Reshaping a minibinder against a barstar domain protein

The starting design is a helical minibinder of 64 residues that sits against the strands and neighboring loops of a barstar (barnase inhibitor) domain-containing protein from Corynebacterium. Every structure and every effect on binding described here is a computational prediction, with nothing measured in the lab.

Target sequence: MPNTKRVLITDRLRSEADFYRALGNLRQAGERPAPRNLDALADFLRELGLDSIVCADWCVPEADSRRLRRVLDDLGVRLLR

Starting design: MEKVLKRLAKEFPDASEEEIKDFYNNLSKKDRKKLEKAAGGGKGDNEKQFRRFKKIFEKFRKAQ

Predicted structure:
């Protein structure tokens, strides 16, 4: 079972909220509710144990992107956008 | 899935069958249907859609 820690988001993401919703829709999320803020995002990612998140269409504004990447970087989760 | 495997393997000869299946299984049902249709070939939207999936696959491979 290689690469179980890599997830793919194909939706167009235009906001922080779009990113959270897409995470909640992942098969890997199961019954977990989508994150609602940066602290919840960190908890969500810790529980899933993801190595990387591949995003097909990243249109999130730069300020929001910077905040999200800081959380991902702190957790060692790669964001490929 | 057979058409998708064949076509992606042809376009990415260094990609293993396992790698392509991993990509396919990471797609939603909706996206799998779109990719199956796009892999069928032809002109217009199918080829544009397949080029999009090729770019996504390239990015997905980098996350290894």

The binder gathers Phe23, Asn26, Leu27, Ile56 and Phe60 around the target's Leu8, while its fourth helix extends across target Val54 and Leu80. Polar contacts border this patch: binder Asp22 forms a salt bridge with target Arg6, and binder Asp31 and Arg52 hydrogen bond to target Thr10. Each round mutates the working design, meaning the best binder so far, and is judged against it.

Round 1 changes Asp31 to Ser and Phe60 to His. Asp31 bonds to target Thr10, and Phe60 lies against target Arg6, Leu8 and Val54. The variant should bind far less tightly than the working design. It has no reliable bound position, so the contacts cannot tell us which mutation is responsible.

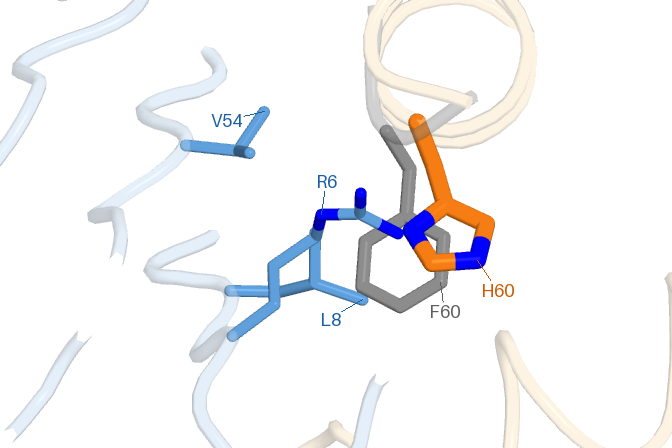
Phe60 to His beside target Arg6, Leu8 and Val54, with the old side chain in gray, the new one in orange and target residues in blue. In every panel, a dashed line is a polar contact in that particular model; only those that persist from model to model count as bonds in the text.

Round 2 changes Asp31 to Tyr, in the third helix, where the aspartate both touches and hydrogen bonds to target Thr10. Scoring this mutation suggests much poorer binding. Tyrosine still rests on Thr10, but the hydrogen bond is gone, as is the one from binder Arg52 to that residue's backbone. The bulky ring probably disrupts a polar arrangement that a short carboxylate fits.

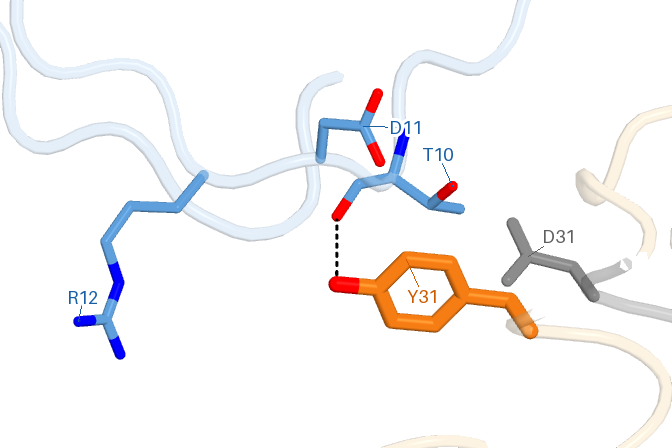
Asp31 to Tyr beside target Thr10, Asp11 and Arg12.

Round 3 changes Lys59 to Glu. This fourth-helix lysine lies along target Val54, Leu80 and Arg81 and hydrogen bonds to the backbone of Cys55. Incorporating glutamate is predicted to reduce affinity sharply. No dependable complex emerges, plausibly because glutamate is shorter and cannot donate a hydrogen bond to a backbone carbonyl as lysine can.

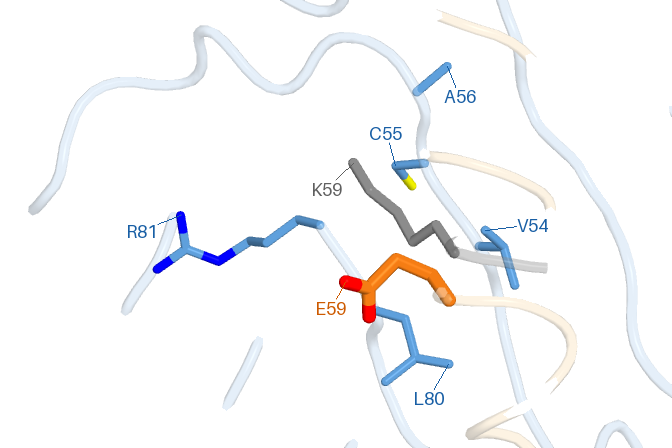
Lys59 to Glu among target Val54, Cys55, Ala56, Leu80 and Arg81.

Round 4 pairs Glu18 to Leu with Phe60 to Asp. Glu18, in the second helix, has no lasting target contact, whereas Phe60 covers target Arg6, Leu8 and Val54. In predicted binding, the pair underperforms the working design. Leu18 stays uninvolved. Asp60 gains a salt bridge with Arg6 but leaves Val54, and binder Ile56, Lys59 and Ala63 each lose some packing. The new charge pair apparently cannot pay for a looser fit.

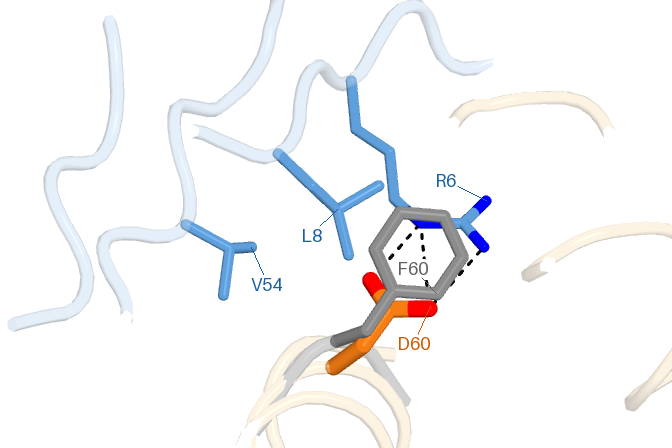
Phe60 to Asp beside target Arg6, Leu8 and Val54.

Round 5 changes only Phe60 to Gln, replacing the ring on that same patch with a neutral amide. On this prediction, binding would be far weaker. The binder finds no convincing placement, which suggests that the nonpolar target residues Leu8 and Val54 need cover that a flexible polar side chain cannot supply.

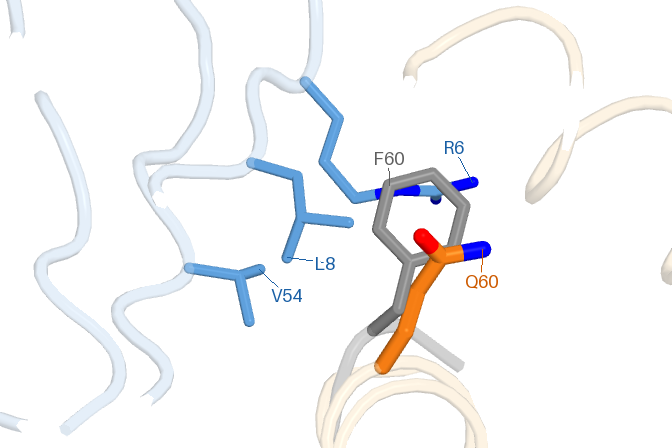
Phe60 to Gln beside target Arg6, Leu8 and Val54.

Round 6 changes Asp22 to Gly and Leu27 to Gly. Asp22 pairs with target Arg6 from the second helix, and Leu27 reaches target Leu8 from the following loop. This variant should bind much less tightly. Its position on the target is uncertain. Glycine removes both side chains and loosens the backbone, and either effect could contribute.

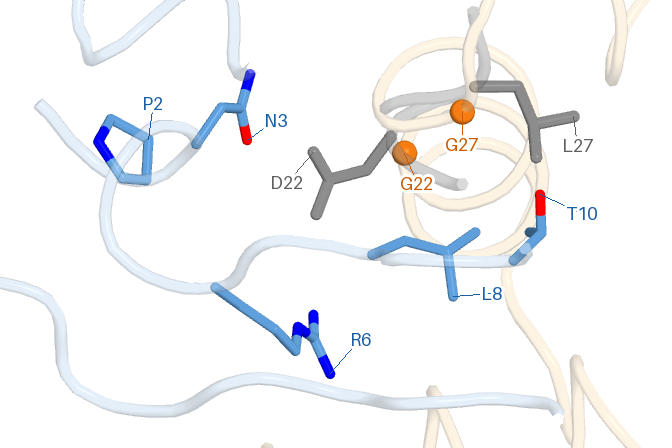
Asp22 to Gly and Leu27 to Gly near target Arg6, Leu8 and Thr10.

Round 7 changes Asn26 to His and Ser28 to Pro. Asn26 touches target Leu8 from the second helix, while the loop residue Ser28 has no consistent partner. Scoring the pair suggests better binding, and both mutations enter the working design. His26 keeps the Leu8 contact and adds a hydrogen bond to the backbone of target Arg6. Pro28 only grazes target Thr10, but nearby binder Lys30 gains a salt bridge with target Asp11. Proline may steady the loop while histidine anchors the helix, though their contributions cannot be separated.

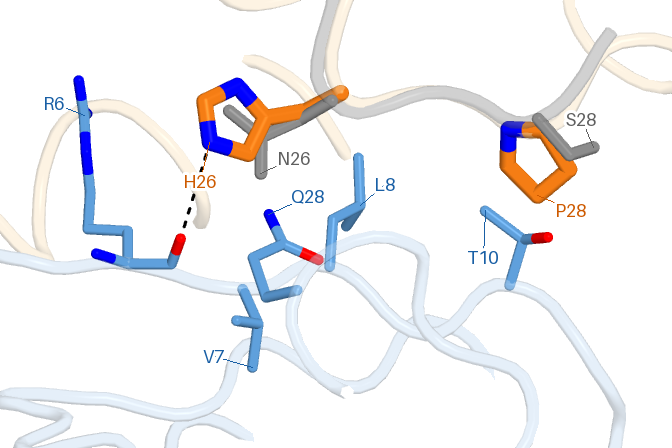
Asn26 to His and Ser28 to Pro near target Arg6, Leu8 and Thr10.

Round 8 combines Lys59 to Tyr with Phe60 to Gln. Lys59 spans target Val54, Leu80 and Arg81 and bonds to Cys55, while Phe60 now leans on target Arg6 and bonds to it through the binder backbone. The combination falls far behind the working design in predicted binding, with no trustworthy bound structure. Gln60 was already damaging alone, so this says little about Tyr59.

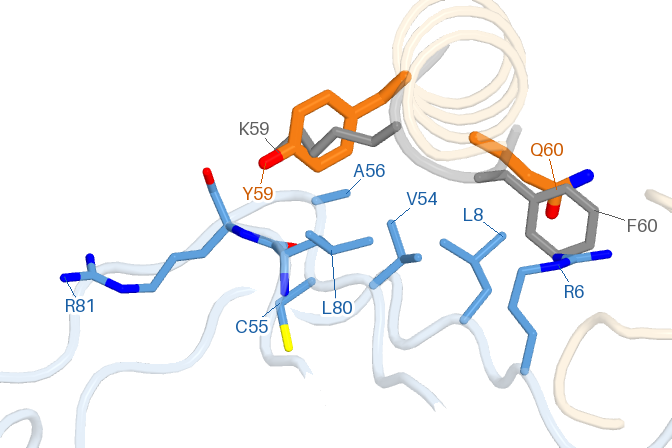
Lys59 to Tyr and Phe60 to Gln near target Arg6, Leu8, Val54, Cys55 and Leu80.

Round 9 changes Lys62 to Ile and Ala63 to Leu, at the end of the fourth helix. The backbone of Lys62 bonds to target Arg78, and Ala63 nestles against target Arg6 and Leu80. Incorporating both is expected to reduce affinity greatly. Ile62 touches Leu80 and Leu63 touches target Val54, Arg78 and Leu80, but the backbone bond disappears. The larger side chains may push the helix end out of place.

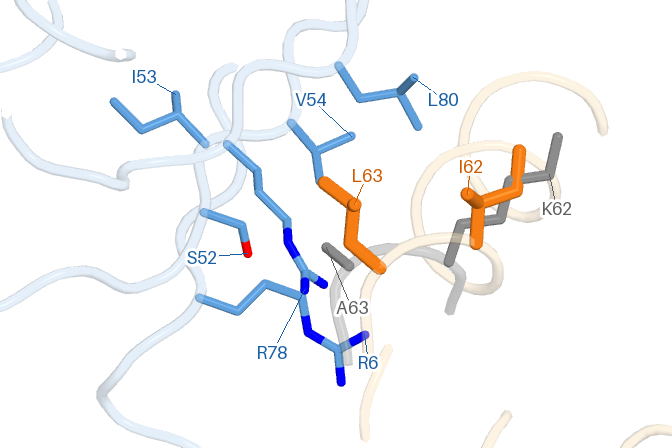
Lys62 to Ile and Ala63 to Leu near target Arg6, Val54, Arg78 and Leu80.

Round 10 changes Phe60 to Leu and the terminal Gln64 to Arg. Both old residues rest against target Arg6. On this prediction, the pair would make binding weaker. Leu60 reaches target Val54 as well as Arg6, and binder His26 gains packing on Arg6, but binder Phe23 slips off target Leu8. Arg64 also puts a positive charge close to Arg6, so repulsion and altered packing are both plausible causes.

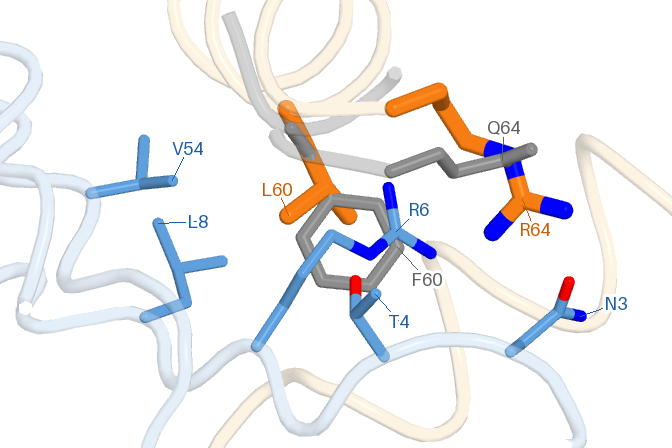
Phe60 to Leu and Gln64 to Arg near target Arg6, Leu8 and Val54.

Round 11 changes His26 to Tyr and Phe60 to Trp. His26 bonds to the backbone of target Arg6 and touches Leu8, while Phe60 sits on Arg6. The variant should bind less tightly than the working design. Tyr26 keeps histidine's contacts and adds a hydrogen bond to target Gln28, and Trp60 spreads over target Arg6, Val7, Leu8 and Val54. However, binder Asp22 loses its salt bridge with Arg6, which may outweigh those additions.

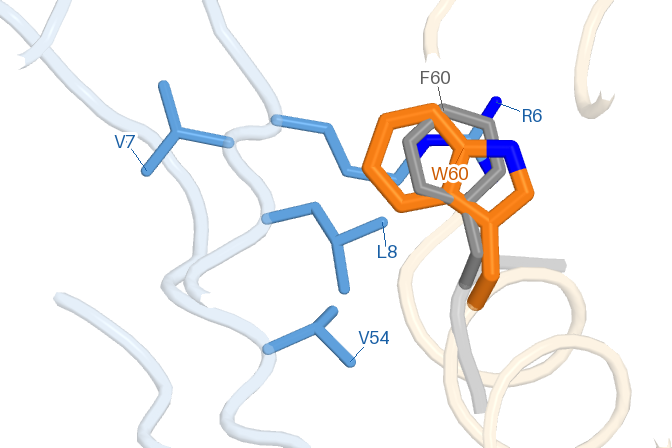
Phe60 to Trp beside target Arg6, Val7, Leu8 and Val54.

Round 12 changes Phe60 to Trp alone, enlarging the ring that sits on target Arg6. Scoring it suggests better binding, and Trp60 joins the working design. It keeps the backbone bond to Arg6 and extends over target Val7, Leu8 and Val54, although binder His26 no longer touches Leu8. The broad indole probably covers this strand surface more fully. Asp22 keeps its salt bridge, and the comparison points to Tyr26 as the liability in round 11.

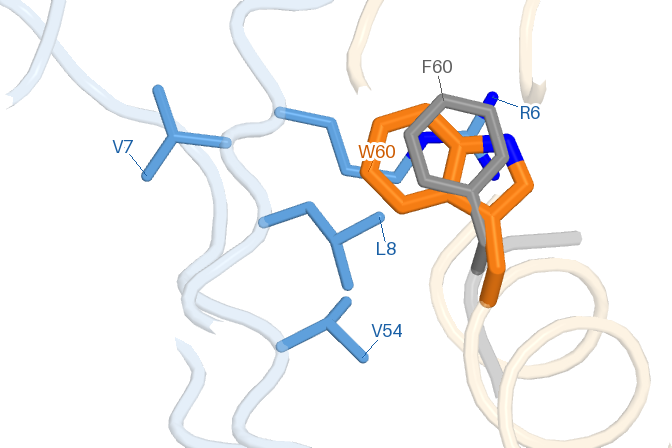
Phe60 to Trp with target Arg6, Val7, Leu8 and Val54 around it.

Round 13 changes Arg52 to Leu and Trp60 to Met. Arg52 bonds from the fourth helix to the backbone of target Thr10, and Trp60 covers the patch around target Leu8. This pair is predicted to trail the working design by a wide margin. No clear binding arrangement appears. Leucine's side chain cannot hydrogen bond and methionine lacks a broad flat face, so either could be responsible.

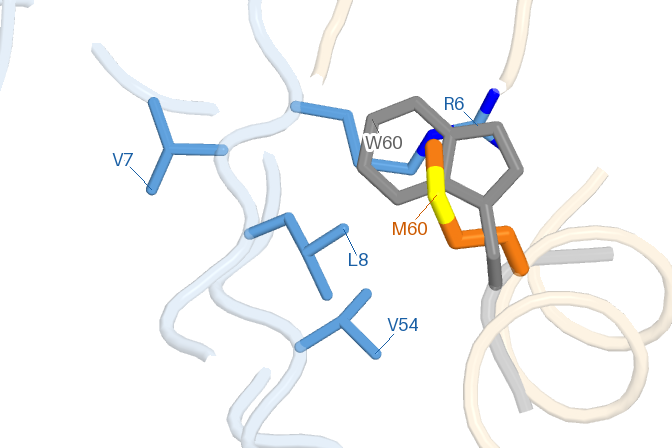
Trp60 to Met beside target Arg6, Val7, Leu8 and Val54.

Round 14 changes Leu27 to Phe and Lys62 to Ser. Leu27 touches target Leu8, and Lys62 makes its backbone bond to target Arg78. Incorporating them is predicted to lower affinity. Ser62 preserves that bond, while Phe27 touches both Leu8 and target Thr10. Binder Pro28 also settles onto Thr10, and binder Asp31 loses its packing there and ends up near the like charge of target Asp11. The larger ring may be crowding this corner.

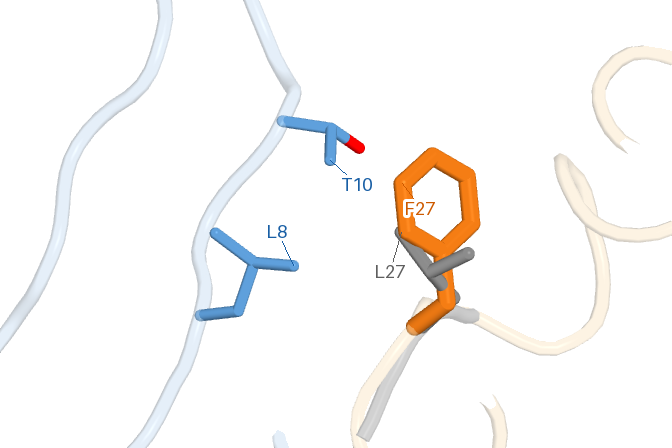
Leu27 to Phe beside target Leu8 and Thr10.

Round 15 changes Trp60 to Ser, replacing the ring that covers target Arg6, Val7, Leu8 and Val54. On this prediction, binding would be much weaker. Serine adds a hydrogen bond to Arg6 but reaches none of the others. Binder His26 also loses its bond to Arg6, and binder Ile56 leaves Leu8, suggesting that the large ring helps seat its neighbors.

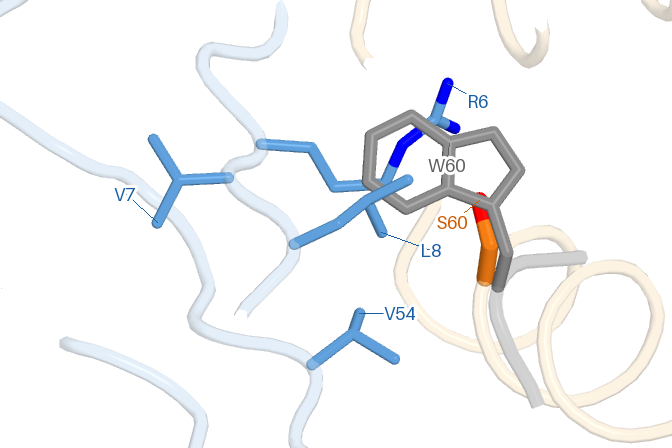
Trp60 to Ser beside target Arg6, Val7, Leu8 and Val54.

Round 16 changes His26 to Tyr and Ala63 to Asp. His26 bonds to the backbone of target Arg6, while Ala63 touches target Arg6 and Leu80 and bonds through its backbone to Arg78. The variant should bind far less tightly. Asp63 gains salt bridges with both arginines and a hydrogen bond to target Ser52, and Tyr26 shifts toward target Pro2 and Asn3. Meanwhile, binder Asp22 and Lys30 lose their salt bridges and Trp60 leaves target Val7. The new contacts seem to displace more useful ones.

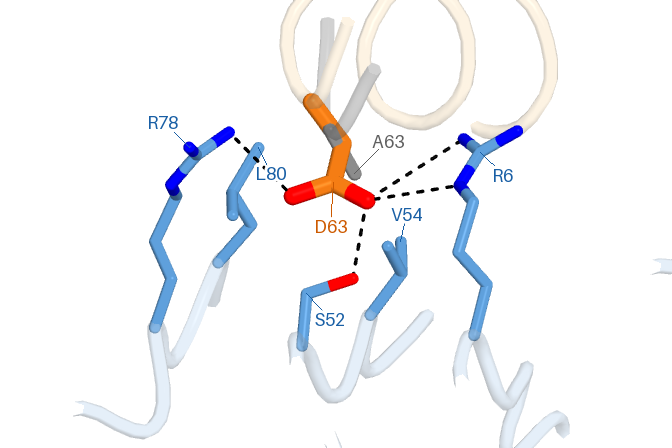
Ala63 to Asp among target Arg6, Ser52, Val54, Arg78 and Leu80.

Round 17 changes Phe23 to Gln and Lys30 to Arg. Phe23 presses on target Leu8 from the second helix, and Lys30 pairs with target Asp11 from the third. Scoring these suggests much poorer binding. Arg30 keeps the salt bridge and binder Pro28 moves onto target Thr10, but Gln23 hardly reaches Leu8, and binder His26 loses its bond to target Arg6. Losing the nonpolar ring is the likelier cause, though it is not tested alone.

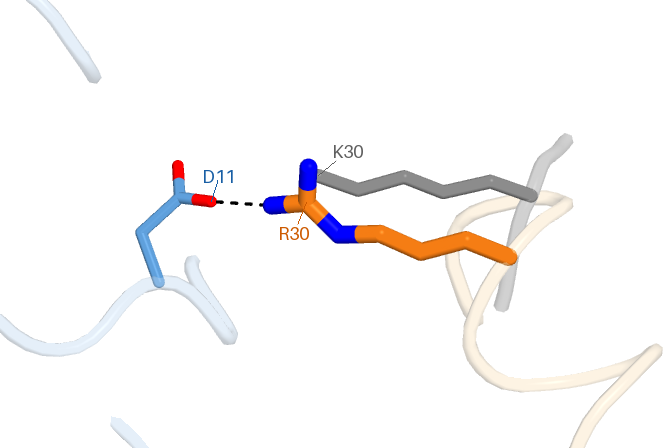
Lys30 to Arg beside target Asp11.

Round 18 changes Phe23 to Ile and Ile56 to Glu. Both old residues contact target Leu8, and Ile56 also meets target Ala56. In modelled binding, the pair greatly underperforms the working design. The binder cannot be placed reliably. A charge in this nonpolar cluster is probably costly, and the smaller residue at position 23 may add to the loss.

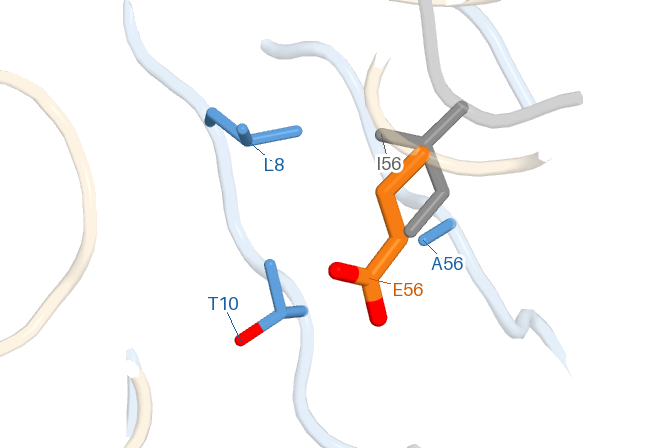
Ile56 to Glu beside target Leu8, Thr10 and Ala56.

The best design overall is the one from round 12. It carries Asn26 to His, Ser28 to Pro and Phe60 to Trp, and is predicted to bind better than the start, with a confidently modelled interface.

Final design: MEKVLKRLAKEFPDASEEEIKDFYNHLPKKDRKKLEKAAGGGKGDNEKQFRRFKKIFEKWRKAQ

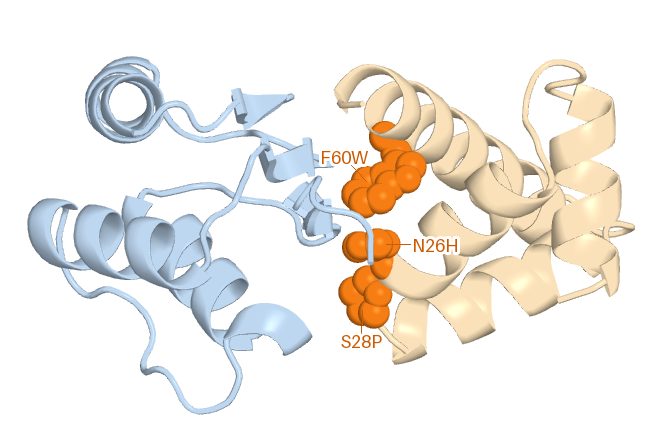
The final complex, with the target in pale blue, the binder in pale orange, and the side chains of binder His26, Pro28 and Trp60 as orange spheres.

The predictions favor a binder that covers target Leu8 and Val54 with nonpolar side chains. Position 60 does best with a large aromatic, tryptophan above phenylalanine, supported by Phe23, Leu27 and Ile56. Around that core, they favor well-placed polar partners: binder Asp22 and His26 for target Arg6, binder Asp31 and Arg52 for target Thr10, and binder Lys30 for target Asp11, with Pro28 in the adjoining loop. The long binder Lys59 suits the stretch across target Val54 and Leu80 to the backbone of Cys55 and Ala56.

They disfavor small or flexible polar residues at binder position 60, tyrosine at 26 or 31, and glutamate at 59. Less certainly, because the mutations come in pairs, they also argue against polar residues at 23 or 56, extra bulk at 27, bulk or charge in place of Ala63, and a positive charge beside target Arg6. Several variants add contacts and still fall behind, so a new contact is most promising when the existing salt bridges and backbone hydrogen bonds survive it.